# Nanobody substitutions at the interface with ALG13

The target is the UDP-N-acetylglucosamine transferase subunit ALG13 from an unclassified Microbacterium.

Target sequence: MPSVLDEFDAFASEAPEHALRVFVTLGTIRPYRFDALVEGVLSSGVATDSTVWQLGVTSRAGLPGKVFEQMSSAAFDEAVAEADVVVTHAGVGSILALLNAGKFPIVVARRRARGEHVDDHQLQAAALIERTGVGVVAEPHEVTPGLVEHAARMRVLAR

Starting nanobody, numbered sequentially along the chain: QVQLQESGGGLVQAGGSLRLSCAVSGSLSGIVNMGWYRQAPGKQREFVASISRGGRTKYRDSVKGRFTISRDNAKNTVYLQMNSLKPEDTAVYYCNAFKLSGGSLAKLEDYWGQGTQVTVSS

The predicted pose of the binder on its target:
């Protein structure tokens, strides 16, 4: 059983004084789209002109902010560093990068039933996040302004 | 459902000390962080201190070195020891808990106590 997430501890800190900056990252898995998360974030009203989107094969017209299909490692790290909140698919590599950067991620698993992946394997990483308390697991429609505001007040630290 | 009840506030001279207590009851599983915030009249509620499930502490810069947050798990109580108090520390102090829920409803919630007044006179 991977215990790497047990090396992190979540804590509350001061809320940002500025309007919240959100980074949404879906990973780059082909050919699977993650339209439900994009639509959930849009319909909740949390996205702004400062939002950064890394969408892979997913596309949507009229998104506010900056949209990328793929990002270099440097661009990804910059997007993470600039974000107050990161909304991510439940890819283990993405989650670990966010935790190492001190972010308390909002994690949304891709689902086979929605055609978002070959199977439901991302639920395993989501369940681990839920048990360890170093992020919050949500469905696409649960990424609300309130959840984003609460997550923005949380940080994580590694040992 | 989590209930938080603060006590220990009062009037104190500048340079003095107070210890705030926050008794925690209800469904405590899933709490990942407890903390203290304060609000002076006409100002926004501001972070003061927090303690994680793992015991890590964090402080607002203006109170670091003067305030100490701690927890007694046997009593389900979180404390804020406030030393070297200044008039600018005057505020209502609120206890806060962040809780992760495992259900389909609210996923990350915070809970607040009623507040306890701290007044620091010169």

All structures and effects described here are predictions from a structural model, plausible but not verified by measurement.

## Positions in CDR2 and CDR3

The first mutant changes binder glycine 55 to threonine in CDR2, where the glycine only grazes target Asp9. Computed binding to the target is essentially unaltered, and the starting design remains the running best. Thr55 makes no lasting contact with the target, which suggests that there is room for a small side chain here but little for it to engage.

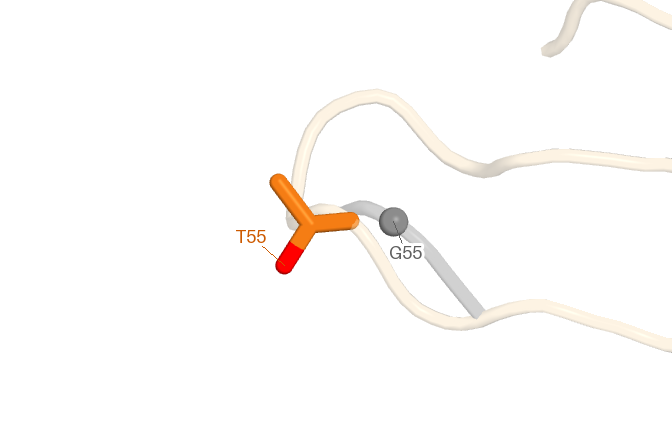
Glycine 55 to threonine, with no target residue near enough to draw; close-ups show the old side chain in gray, the new one in orange and target residues in blue. Here and below, any dashes link polar atoms that lie close in one sampled model; the discussion ignores those that don't recur across predictions.

In CDR3, changing leucine 100 to glycine removes a side chain that rests against target Gly133 and Val136. This binder is predicted to be far looser than the running best, so the leucine stays. The model cannot place the mutant reliably on the target. A likely reason is that leucine covers a nonpolar patch that glycine leaves bare, and glycine may also make the loop more flexible.

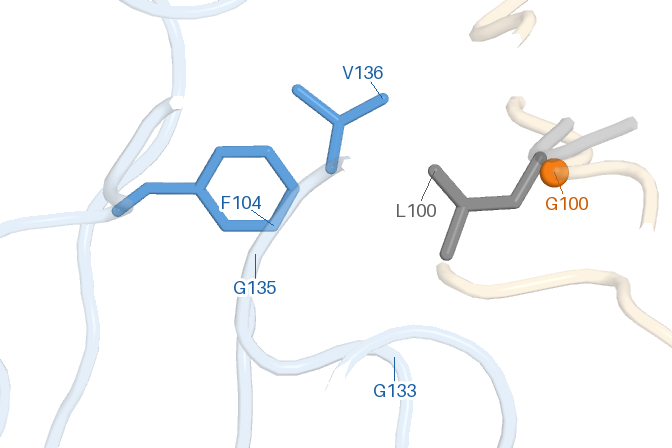
Leucine 100 to glycine, with target Phe104, Gly133, Gly135 and Val136.

The next substitution, aspartate 110 to asparagine, alters a CDR3 residue that forms a salt bridge with Arg153 on a target helix. Per the model, it probably impairs recognition severely, and it is not kept. No dependable binding geometry emerges. Since asparagine is close to aspartate in size and shape, the negative charge appears to be what matters opposite the arginine.

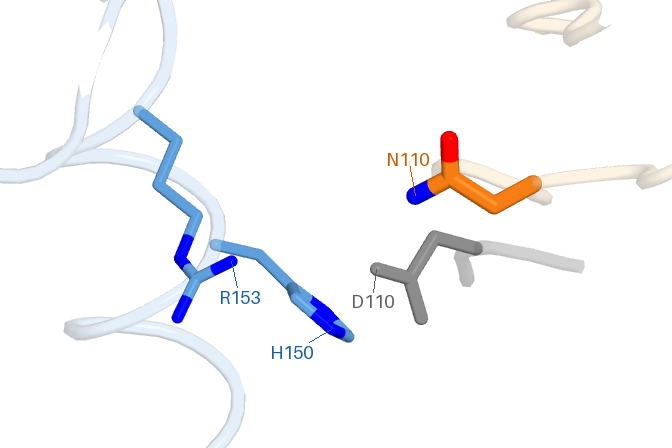
Aspartate 110 to asparagine, with target His150 and Arg153.

Serine 104 to valine replaces a CDR3 residue in marginal contact with target Glu142. When this substitution is modeled, the complex is about as stable as before, and the running best is unchanged. Val104 also just brushes the glutamate, so neither a hydroxyl nor a small nonpolar group seems to contribute much here.

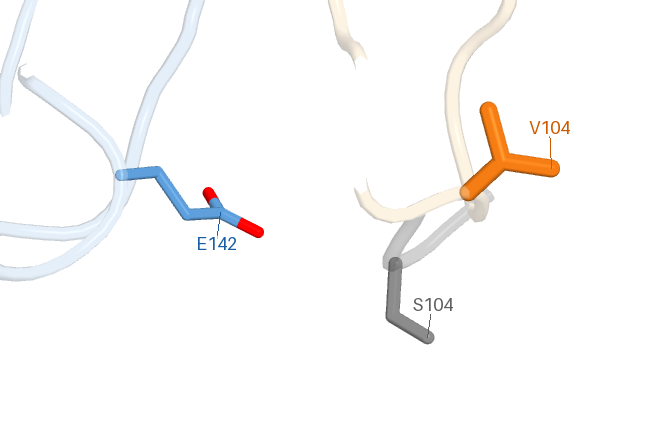
Serine 104 to valine, with target Glu142.

In CDR2, serine 52 to histidine replaces a residue that hydrogen-bonds to target Asp9 and lies against target Phe11. Computed binding is much weaker, and the serine is retained. The mutant has no well-defined position on the target. The imidazole ring is probably too large for a site where a short hydroxyl side chain already reaches the aspartate.

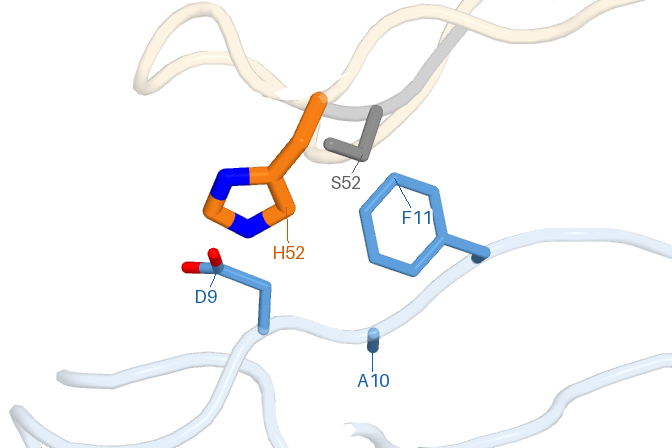
Serine 52 to histidine, with target Asp9, Ala10 and Phe11.

Leucine 108 to glycine removes a CDR3 side chain that sits against target Phe104 and His150, at a position whose backbone also hydrogen-bonds to that histidine. The predicted binding is far looser than that of the running best, and the mutant is dropped. Its placement on the target is uncertain. Glycine could in principle still make the backbone bond, so the loss of nonpolar contact with the two rings is the likelier cause.

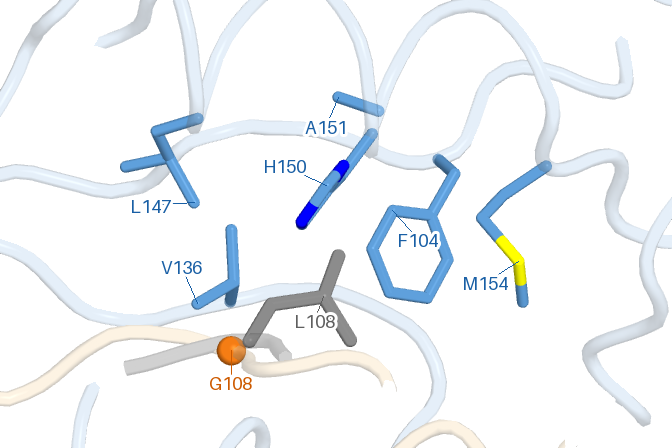
Leucine 108 to glycine, with target Phe104, Val136, Leu147, His150, Ala151 and Met154.

## CDR2 beside the target's N-terminal strand

Lysine 58 to serine shortens a CDR2 side chain that leans on target Phe11. Per the model, the substitution probably enhances recognition, and this mutant becomes the running best. Ser58 keeps the contact with the phenylalanine, while binder Asp110 gains a hydrogen bond to target His150. A small neutral residue may suit the aromatic ring better than a long, flexible, charged one, although the local contacts do not establish the cause.

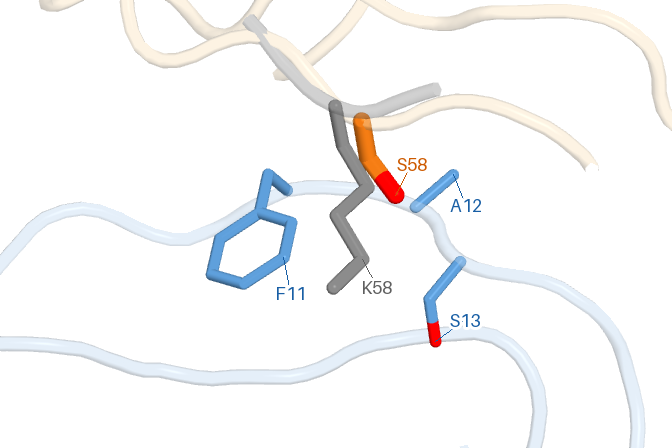
Lysine 58 to serine, with target Phe11, Ala12 and Ser13.

With Ser58 in place, the next mutant changes binder arginine 53 to tyrosine. The arginine hydrogen-bonds to the backbone of target Thr132. The modeled complex is destabilized, so the arginine stays. Tyr53 finds no steady partner, and binder Gly54 loses its backbone hydrogen bond to target Asp9, although binder Arg56 gains a salt bridge to that aspartate. The rigid ring apparently cannot reproduce the arginine's reach, and the new charge pair seems not to compensate.

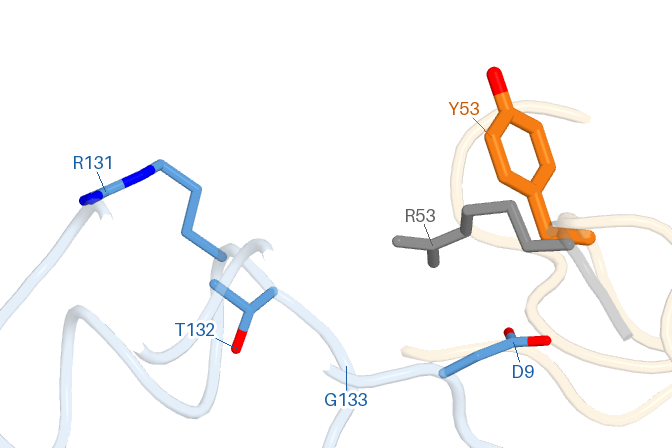
Arginine 53 to tyrosine, with target Asp9, Arg131, Thr132 and Gly133.

## The CDR3 loop and its base

Leucine 108 to asparagine puts a polar side chain of similar size at the binder position that meets target Phe104 and His150. Much weaker binding is computed, and the substitution is not carried forward. The nanobody sits differently on the target, with Asn108 hydrogen-bonding to target Thr144 and touching both it and Gly146. Size alone thus seems insufficient at the original site, which probably needs a hydrophobic group.

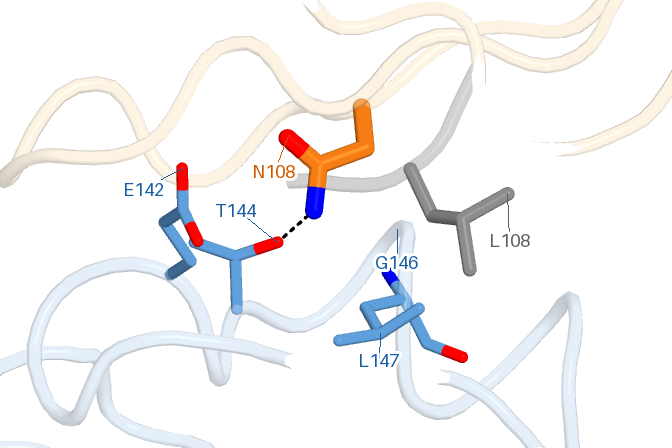
Leucine 108 to asparagine, with the old binder laid onto the new pose, beside target Glu142, Thr144, Gly146 and Leu147.

Serine 104 to proline returns to the binder position that skims target Glu142. This binder is predicted to be looser than the running best, and the serine is kept. Pro104 has no persistent target contact. Because valine is tolerated here, the missing hydroxyl is an unlikely explanation. More plausibly, proline's constrained backbone and lack of an amide hydrogen disturb the shape of the loop.

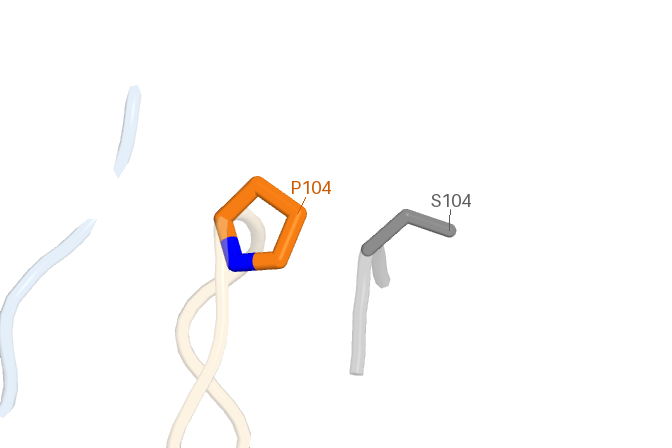
Serine 104 to proline, with the old binder laid onto the new pose and no target residue near enough to draw.

The adjacent substitution, leucine 105 to tyrosine, replaces another residue in faint contact with target Glu142. Per the model, it probably impairs recognition, and the running best stands. Tyr105 lies against target Glu139 and hydrogen-bonds to it. These added contacts do not explain the result, but they show that a new hydrogen bond need not improve a design.

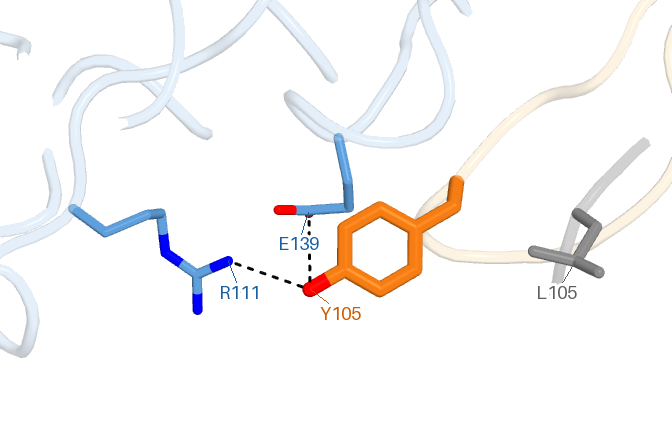
Leucine 105 to tyrosine, with the old binder laid onto the new pose, beside target Arg111 and Glu139.

At the base of CDR3, asparagine 96 to tyrosine enlarges a residue that only just reaches target Arg153. When it is modeled, the complex is strongly destabilized, and the asparagine is retained. No reliable arrangement of the two proteins is found. The ring may crowd the region where binder Tyr37 and Asp110 engage that arginine, or it may distort the base of the loop.

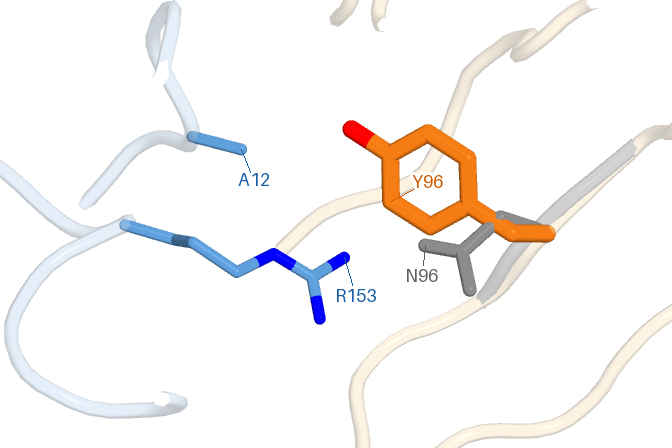
Asparagine 96 to tyrosine, with the mutant laid onto the earlier design's pose, beside target Ala12 and Arg153.

## Positions facing target Phe11 and His150

In CDR1, asparagine 33 to serine shortens a residue that contacts target Phe11 and Ala12 and hydrogen-bonds to the Ala12 backbone. Computed binding is much tighter, and the mutant, now carrying Ser33 and Ser58, becomes the running best. Ser33 keeps the hydrogen bond and the Phe11 contact but no longer presses against Ala12. Elsewhere, binder Lys107 gains close contact with target Glu142, and binder Ser52 loses its contact with target Phe11. Serine probably supplies the bond with less bulk, allowing a better fit against the strand.

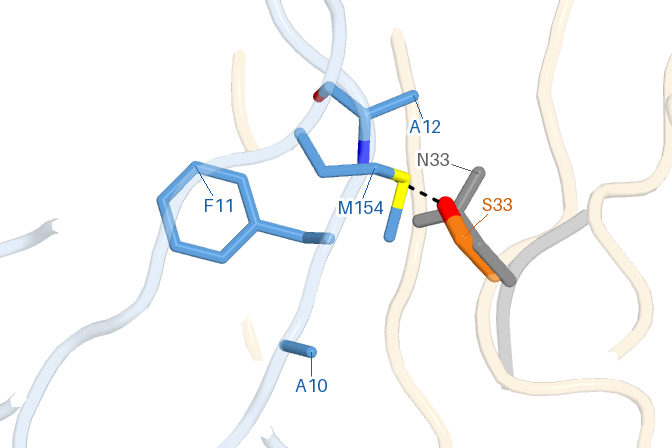
Asparagine 33 to serine, with target Ala10, Phe11, Ala12 and Met154.

Serine 33 to threonine adds a methyl group to the side chain that now touches target Phe11 and bonds to the Ala12 backbone. This binder is predicted to be far looser than the running best, so Ser33 stays. Thr33 contacts target Phe11, Ala12 and Met154 but lacks the hydrogen bond, and binder Ser52 again meets Phe11. The branch may prevent the hydroxyl from pointing toward the backbone, a loss that extra nonpolar contact does not appear to offset.

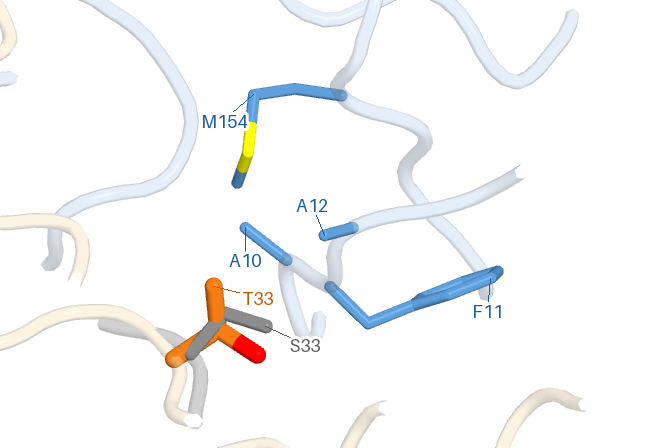
Serine 33 to threonine, with target Ala10, Phe11, Ala12 and Met154.

Leucine 108 to lysine introduces a charge where the leucine contacts target Phe104 and His150 and makes a backbone hydrogen bond to the histidine. Per the model, recognition is probably much impaired, and the leucine is kept. Lys108 lies along target Leu147 and His150, without the Phe104 contact or the hydrogen bond. Binder Phe98 loses contact with target Ala12 and Arg153, and binder Lys107 no longer rests against target Glu142. New contacts form between binder Ser52 and target Phe11, and between binder Ala106 and target Val137. The charged tip probably suits this largely nonpolar site poorly, shifting other parts of CDR3.

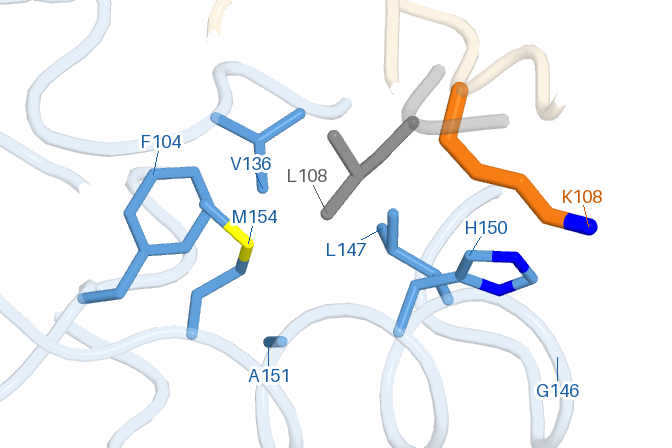
Leucine 108 to lysine, with target Phe104, Val136, Gly146, Leu147, His150, Ala151 and Met154.

Serine 33 to alanine removes the hydroxyl from the binder residue that adjoins target Phe11 and bonds to the Ala12 backbone. The modeled complex is strongly destabilized, and the substitution is dropped. Ala33 makes only glancing contact with target Phe11, Ala12 and Met154, while binder Ser52 regains contact with Phe11. Taken with asparagine and threonine, this suggests that position 33 does best with both small size and a well-aimed hydrogen bond.

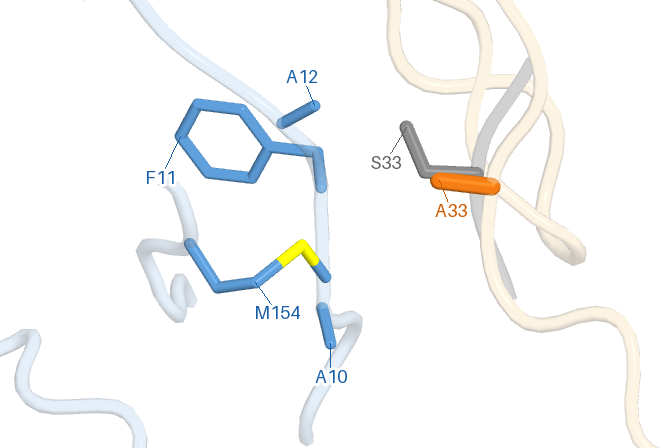
Serine 33 to alanine, with target Ala10, Phe11, Ala12 and Met154.

Serine 52 to lysine places a positive charge at the CDR2 position where serine touches and hydrogen-bonds to target Asp9. Computed binding is much weaker, and the serine remains. The model does not settle on a trustworthy complex. Although lysine could in principle pair with the aspartate, it is probably, like histidine, too large for this close approach to the strand.

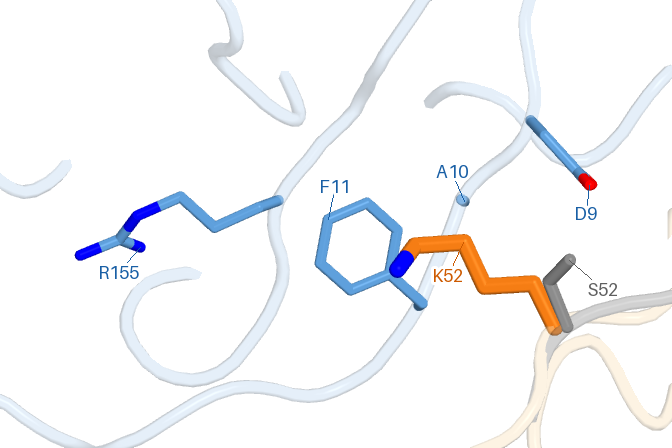
Serine 52 to lysine, with the mutant laid onto the earlier design's pose, beside target Asp9, Ala10, Phe11 and Arg155.

## The whole interface

The best design overall combines lysine 58 to serine with asparagine 33 to serine. It is predicted to bind far better than the starting nanobody, and its interface is modeled with confidence.

Final sequence: QVQLQESGGGLVQAGGSLRLSCAVSGSLSGIVSMGWYRQAPGKQREFVASISRGGRTSYRDSVKGRFTISRDNAKNTVYLQMNSLKPEDTAVYYCNAFKLSGGSLAKLEDYWGQGTQVTVSS

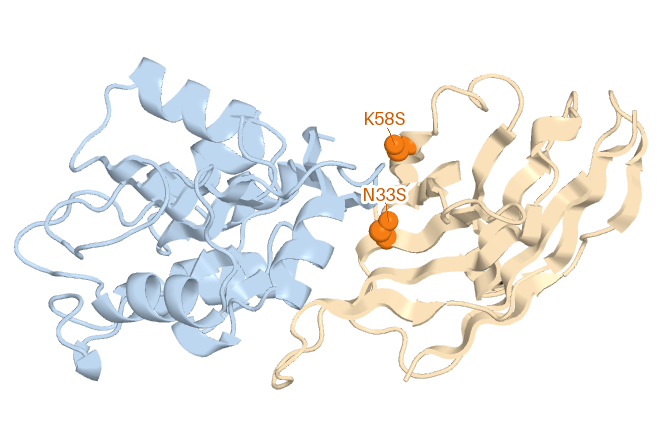
The final complex, with the target in pale blue, the binder in pale orange and the side chains that differ from the start as orange spheres.

Along the target strand from Asp9 to Ala12, the predictions favor small polar side chains on the binder. Ser33 and Ser50 hydrogen-bond to the backbone of target Ala12, Ser52 bonds to target Asp9, and Ser58 sits against target Phe11. Nearby, binder Arg53 is preferred over tyrosine, probably because it reaches the backbone of target Thr132.

In CDR3, the predictions favor hydrophobic side chains together with a matched charge. Binder Leu100 covers target Gly133 and Val136, Leu108 fits against target Phe104 and His150, and the acidic Asp110 pairs with target Arg153. The modeled interface also includes the aromatic binder residues Tyr37, Phe47 and Phe98, and salt bridges from binder Arg60 to target Glu14 and from binder Lys107 to target Glu142, although no substitution tests these.

The predictions disfavor bulky residues at binder positions 52 and 96, glycine at 100 or 108, polar or charged replacements at 108, and loss of the charge at 110. Proline at 104 and tyrosine at 105 carry smaller penalties. At position 33, even adding a methyl group or removing the hydroxyl is costly, so the favored choice is a serine that fits closely while keeping its hydrogen bond to the target backbone.